Student: The target is a YacL family protein from Vibrio.

Target sequence: MEYEFTRNIFLGEYYVRCEMGYEVVARWLQEEIATSSDKIEQINEIISQSKSNPTKTFQYLGQEISVVFEDGEVLIRENCTGQPLELEEDFSIYESESESSCGLVDFESFLASWSEFIR

Starting nanobody, numbered sequentially like the target: QVQLVESGGGLVQPGGSLRLSCAASGSNFSFLDLGWYRQAPGKQRELVAHIDATGRIMYADSVKGRFTISRDNAKNTVYLQMNSLKPEDTAVYYCNEDSERYSSSTGERTNGLDSWGQGTQVTVSS

Here is the predicted structure of the unmutated complex.
């Protein structure tokens, strides 16, 4: 997963971009976490626990986007996608637009890079 | 990395107009915060106008009502329309990114204000 962080020098506002297919990850970091040191610390604790207990499932519940940790993988997904289209077709399209996954090591690096950037 | 090239400067009489262009190359133009700056001989470089990625605009008090900044994302270009030019507007004008950036692909943190192009000369004289 490739990403870029931007901070405007005069306005002080932050922006997060991720490569195509990871838009939900960028939205999660920018909108759910932002610059909250308390939230970053909570997620780092969950990452530590997930490393120690890789077969257990851990979650960080956001208002609109949540994160699931299991088996060294991290799933970032919207909490509600509305009525599923599984009765019609293209169910996989809805899943790919509303969720992304990456490795735990990559996710940890992503969060560490953000924590360093906003400091 | 984005490369920015200024153009459109020249010699004009007081009260005249010029339009400066800042052409960007590379990806991600639509996400850049961009500013026009100027530096007169013996003076510090100063911000003239700013336009962020969402289209919010700021002007220096000395140019308000006379200068207009705009962007055209389809052409990867930011413009500065300068009207009612005064001798005090004589300077080299620069375009630059006014943001800090971190890229995972390079692992580097950059600040656009650490690097400046050659600029474009504007001279207002009778």
């Amino acid at each position: 997963m490739e990403y870029e962080f931007t901070r405007n020098i005069f306005l002080g506002e932050y922006y997060v971009r991720c490569e195509m297919g990871y838009e939900v990850v960028a939205r999660w970091l920018q909108e759910e976490i932002a610059t909250s040191s308390d939230k970053i610390e909570q997620i780092n604790e969950i990452i530590s626990q997930s490393k120690s207990n890789p077969t257990k499932t851990f979650q960080y519940l956001g208002q609109e986007i949540s994160v699931v940790f299991e088996d060294g993988e991290v799933l970032i997904r919207e909490n509600c996608t509305g009525q599923p289209l599984e009765l019609e077709e293209d169910f996989s399209i809805y899943e790919s637009e509303s969720e992304s996954s990456c490795g735990l090591v990559d996710f940890e690096s992503f969060l560490a890079s953000w924590s360093e950037f906003i400091r | 990395q984005v490369q920015l090239v200024e153009s459109g400067g020249g010699l004009v009489q007081p009260g005249g107009s010029l339009r400066l262009s800042c052409a960007a190359s590379g990806s991600n133009f639509s996400f850049l915060d961009l500013g026009w700056y100027r530096q007169a001989p013996g003076k510090q470089r100063e911000l003239v106008a700013h336009i962020d990625a969402t289209g919010r605009i700021m002007y220096a008090d000395s140019v308000k009502g006379r200068f207009t900044i705009s962007r055209d994302n389809a052409k990867n270009t930011v413009y500065l329309q300068m009207n009612s030019l005064k001798p005090e507007d004589t300077a080299v004008y620069y375009c630059n990114e006014d943001s800090e950036r971190y890229s995972s692909s390079t692992g580097e943190r950059t600040n656009g204000l650490d690097s400046w192009g050659q600029g474009t000369q504007v001279t207002v004289s009778s």

Tutor: All structures and changes in binding here are predicted, not measured.

Student: Would R109P/N111V in the binder's CDR3 be a predicted gain or loss for binding?

Tutor: A loss, so the starting design stays. R109, though close to the like-charged target R7, packs against target F117 and hydrogen-bonds to its backbone. Proline keeps neither contact, and binder D98 also loses a backbone hydrogen bond to target N8. Position 111 only grazes target I9 either way, so R109P is the likelier cause.

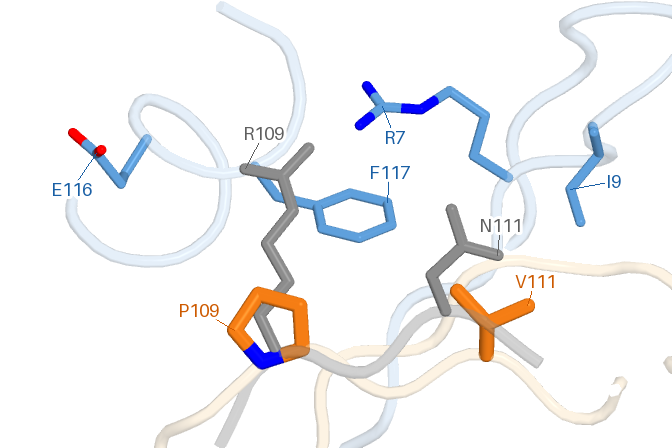
R109P/N111V near target R7, I9, E116 and F117, with old side chains gray, new ones orange and target residues blue. Each close-up shows one of several predicted models, with close polar atoms joined by dashes; the discussion ignores those that don't recur across predictions.

Student: Is it true that L32Y, in CDR1, would leave binding unaffected?

Tutor: No, predicted binding rises, and this becomes the running best. Neither residue makes steady contact with the target, and binder D98 loses its backbone hydrogen bond to target N8, so the contacts don't explain the gain.

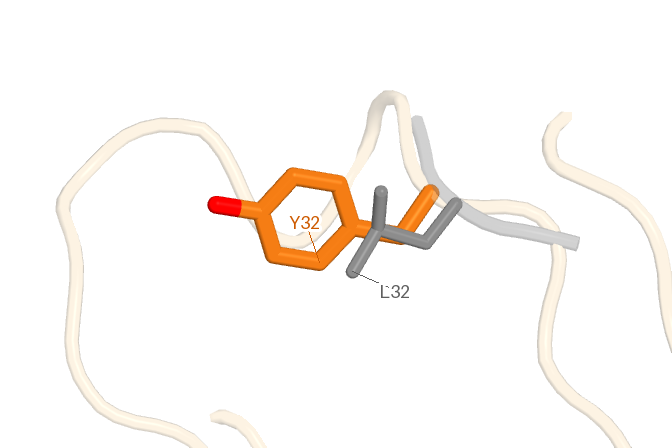
L32Y, with no target residue close enough to be drawn.

Student: Can you tell me whether D52L/D98V improves or worsens predicted binding?

Tutor: It improves it, and both mutations carry forward. In CDR2, D52 hydrogen-bonds to target Y15 but sits near the negative target E13. Leucine gives up the bond and removes the like charge. In CDR3, D98 only brushes target I9 and F10, whereas valine bonds backbone to backbone with I9 and packs against F10. Binder H50 gains packing on target L11, while binder D33 loses its hydrogen bond to target N8. This greasy loop plausibly prefers nonpolar neighbours, though neither mutation can take sole credit.

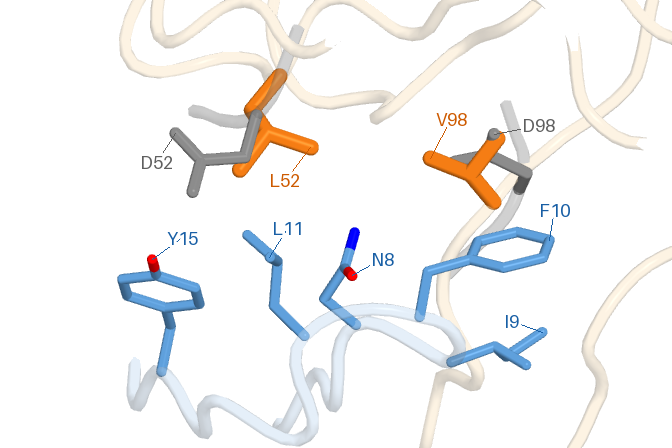
D52L/D98V beside target N8, I9, F10, L11 and Y15.

Student: Is the V98D/S99V candidate a gain or a loss, in your view?

Tutor: Seemingly a loss in the model, so it is dropped. D98 keeps valine's contacts and adds a hydrogen bond to target N8, while V99 packs against target T6 and R7, which serine hardly reaches. Binder Y32 gains contacts too, but binder F31, L47 and H50 lose their packing on target R17, F10 and L11, respectively. Returning a charge to the greasy loop may cost more than the new contacts repay.

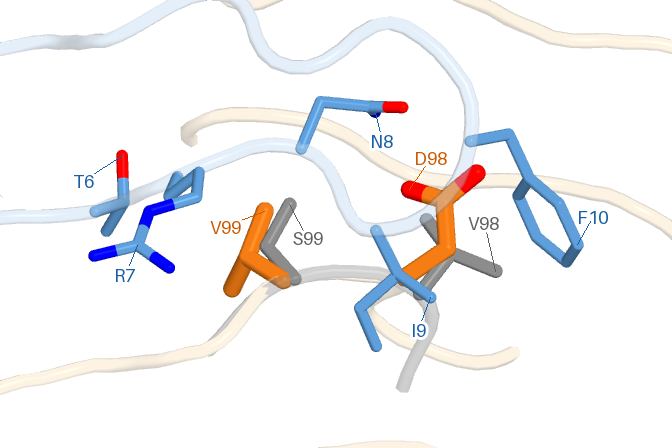
V98D/S99V along target T6 through F10.

Student: Would V98F/S104Y, both in CDR3, be a gain or a loss?

Tutor: A large predicted loss. F98 makes the same contacts as valine. Y104 keeps the backbone pairing with target Y3 but replaces serine's other hydrogen bonds, to target E2 and Y3, with packing. Binder L47, H50 and Y102 lose contact with target F10, L11 and S113, respectively. The added bulk may unseat the binder, though either ring could be responsible.

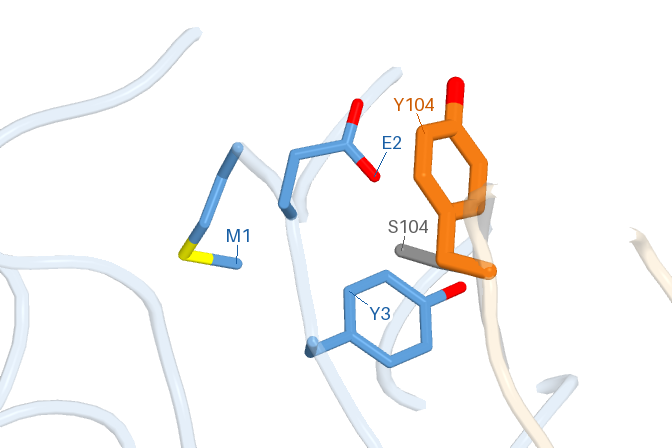
S104Y beside target M1, E2 and Y3.

Student: Is it true that F31Y/S99E would leave binding unaffected?

Tutor: Yes, essentially unaffected in the prediction, so the running best stays. In CDR1, F31 packs against target R17, which tyrosine only skims. E99 adds a hydrogen bond to target T6 and packs against T6 and R7. The changes may cancel, or each may matter little.

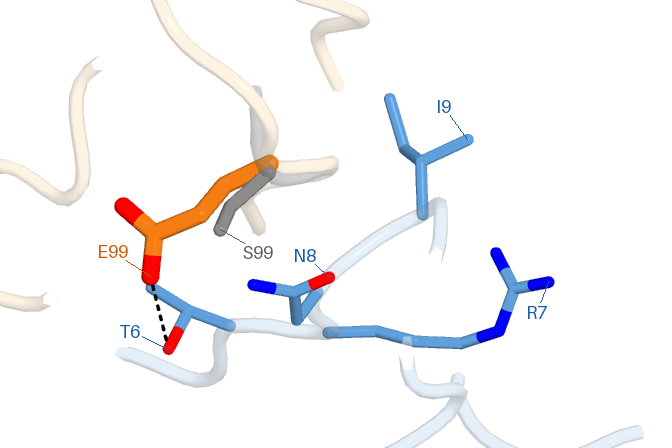
S99E near target T6, R7, N8 and I9.

Student: Does S99D alone improve or worsen predicted binding?

Tutor: Neither; it looks neutral and isn't kept. Aspartate packs against target T6 and R7, where serine makes only glancing contact. An acid near arginine sounds attractive, but no salt bridge appears.

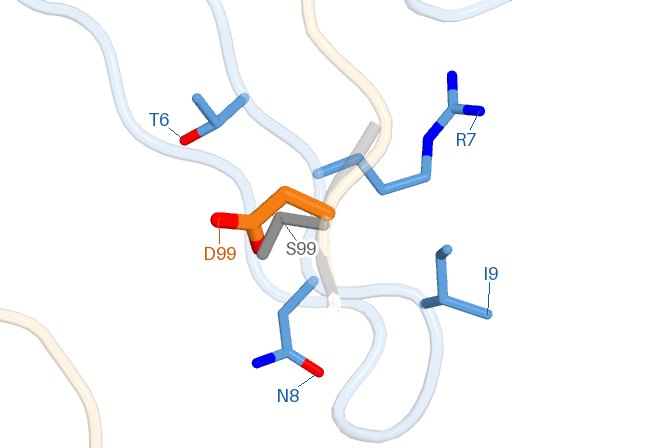
S99D near target T6, R7, N8 and I9.

Student: In your view, is Y102R/S103Y in CDR3 a gain or a loss?

Tutor: Seemingly a large loss, as modelled. Y102 nestles among target Y3, F5, S113 and F117. Arginine keeps the backbone bond to F5 and gains a salt bridge with target E116, but loses the packing on Y3 and S113. Y103 adds packing and a hydrogen bond at target E4, which serine scarcely touches. I infer that these gains can't replace a ring in that largely aromatic pocket.

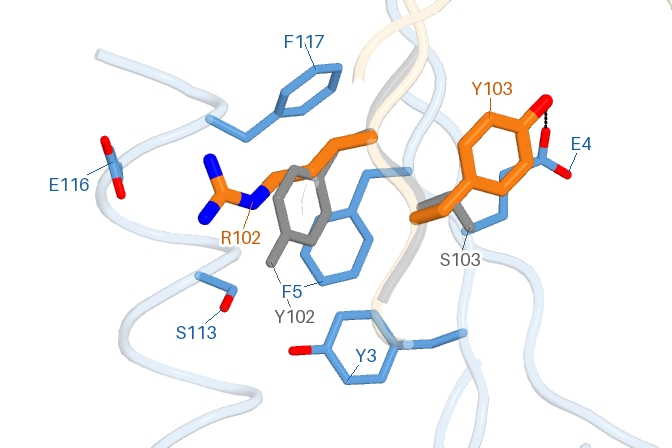
Y102R/S103Y among target Y3, E4, F5, S113, E116 and F117.

Student: Would S99E by itself be a gain or a loss?

Tutor: Neither one, by the prediction. Glutamate again hydrogen-bonds to target T6 and packs against T6 and R7, to no clear benefit. That suggests F31Y also matters little in the earlier pair.

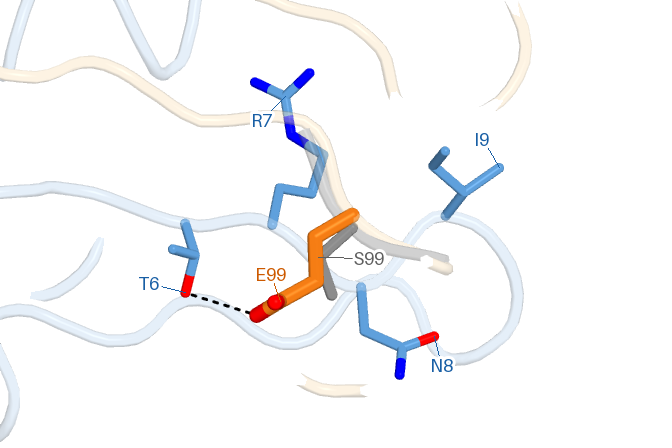
S99E beside target T6, R7, N8 and I9.

Student: Is it true that R101T/Y102P, in CDR3, would leave binding unaffected?

Tutor: No, predicted binding drops sharply, and the candidate can't be placed reliably on the target, so its contacts are unknown. Threonine can't reproduce R101's salt bridge with target E4. Proline lacks both Y102's ring and a backbone NH, so it probably disrupts the pocket packing and the pairing with target F5.

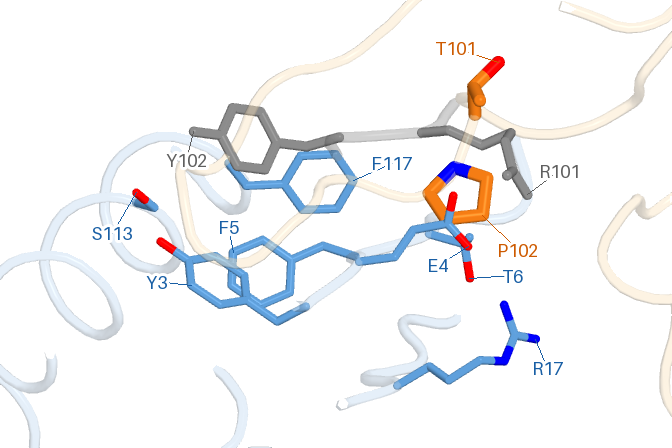
R101T/Y102P laid onto the earlier design's pose, near target Y3, E4, F5, T6, S113 and F117.

Student: Can you tell me whether R101Y/S104R improves or worsens predicted binding?

Tutor: It worsens it. Y101 still packs against target T6, but trades the salt bridge with target E4 for a hydrogen bond and packing. R104 keeps the backbone pairing and packing with target Y3, yet loses serine's other hydrogen bonds, to Y3 and target E2. Either loss could explain the drop.

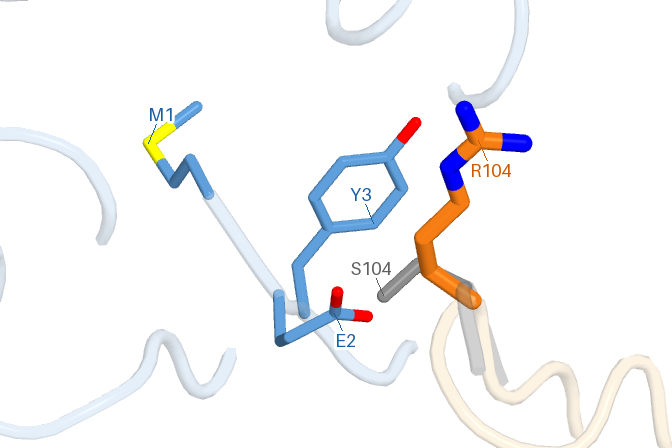
S104R beside target M1, E2 and Y3.

Student: Do you see L52M/R56L, in CDR2, as a gain or a loss?

Tutor: Seemingly neither; a predicted wash, and it isn't kept. Methionine packs against target N8 and Y15, which L52 only brushes, while L56 gives up arginine's salt bridge with target E13. Either the packing compensates or that bridge contributes little.

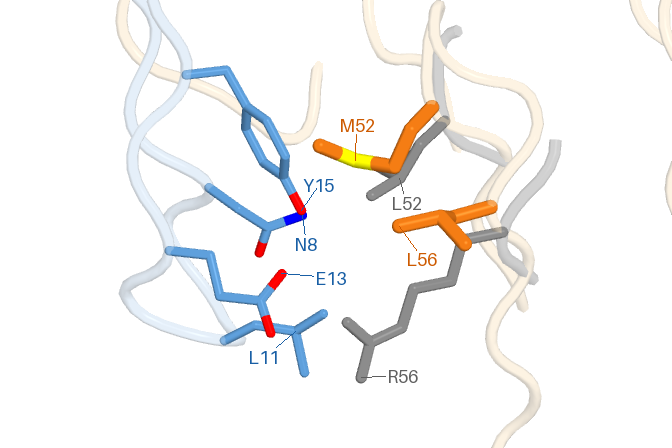
L52M/R56L near target N8, L11, E13 and Y15.

Student: Would S99G/R101H be a gain or a loss?

Tutor: A predicted loss. Glycine, like serine, hardly meets the target, though it may loosen the loop. Histidine, shorter than arginine and mostly uncharged, hydrogen-bonds to target E4 but loses the salt bridge and the packing on target T6. This again suggests that the charge pair matters.

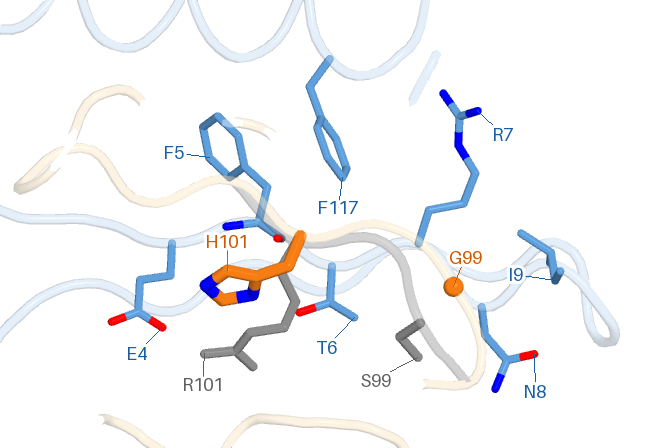
S99G/R101H along target E4 through I9.

Student: Is it true that A53D/R109Q would leave binding unaffected?

Tutor: No, it is expected to drop. In CDR2, D53 forms a salt bridge with target R17, which alanine barely reaches. Q109 still packs against target F117 and removes the like charge near target R7, but loses arginine's hydrogen bonds to the backbone of target E116 and F117. As with R109P, losing that hold on the helix may be the cost, though D53 could contribute.

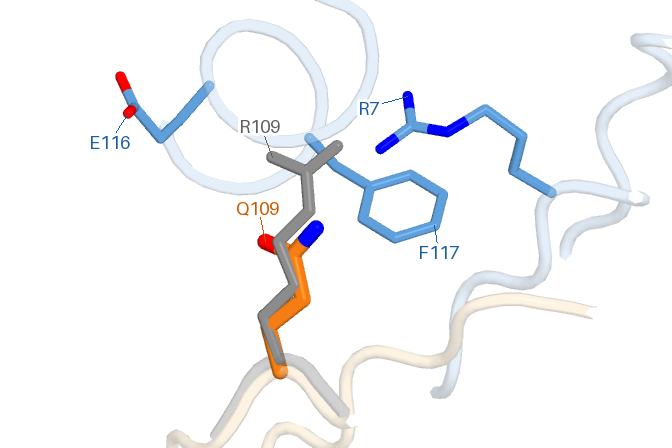
R109Q near target R7, E116 and F117.

Student: Does S99D/G112S, in CDR3, improve or worsen predicted binding?

Tutor: It improves it, and both mutations are kept. D99 packs against target T6, and binder R101 adds packing on target E4. S112 just grazes target I9, where glycine has no steady contact. Since S99D alone is neutral, the gain points to G112S, by itself or together with D99. Serine may stiffen the loop, but the contacts explain little.

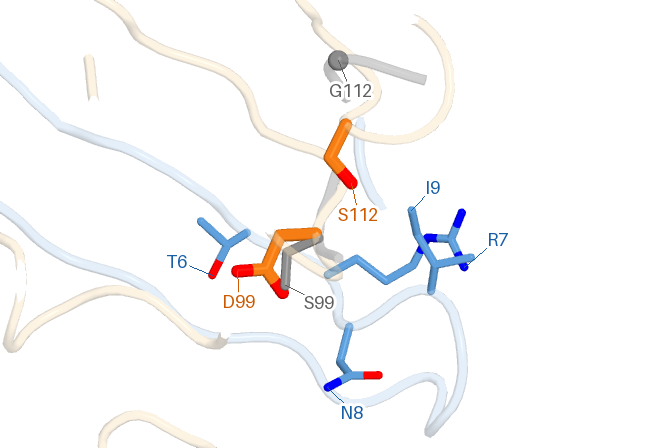
S99D/G112S near target T6, R7, N8 and I9.

Student: Which design is best overall?

Tutor: That one, carrying L32Y/D52L/D98V/S99D/G112S. It is predicted to bind far better than the start, with a confidently modelled interface.

Final sequence: QVQLVESGGGLVQPGGSLRLSCAASGSNFSFYDLGWYRQAPGKQRELVAHILATGRIMYADSVKGRFTISRDNAKNTVYLQMNSLKPEDTAVYYCNEVDERYSSSTGERTNSLDSWGQGTQVTVSS

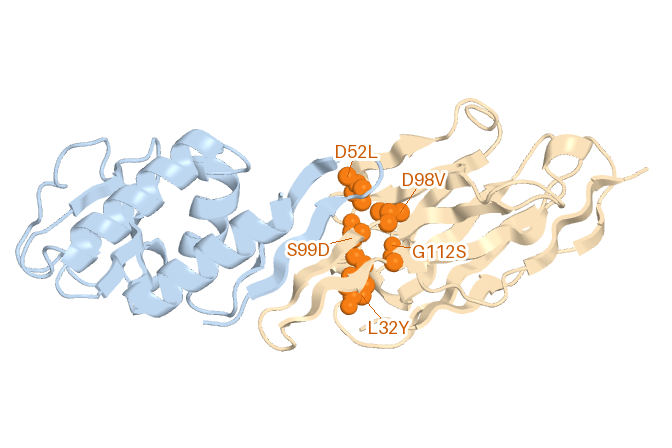
The final complex, with the target pale blue, the binder pale orange and side chains that differ from the start as orange spheres.

Student: What does this target want from a binder?

Tutor: The predictions favor a CDR3 that pairs its backbone with target Y3, F5, R7 and I9, through binder positions 104, 102, 100 and 98. They favor an aromatic ring at 102 between the target's strand and helix, a small hydrogen-bonding serine at 104, and arginines at 101 and 109 for target E4 and the helix backbone. Binder E100 keeps its salt bridge with target R7, though it is never varied.

Around target I9, F10 and L11, they favor nonpolar side chains such as binder V98 and L52, with framework Y37 and L47 covering F10. Binder Y32 and S112 appear to help indirectly, and position 99 tolerates serine or either acid.

Judging from paired mutations, the things to avoid are aspartate at 98, bulky replacements at 98 or 104, proline at 102 or 109, and giving up the ring at 102 or those arginines for new contacts elsewhere.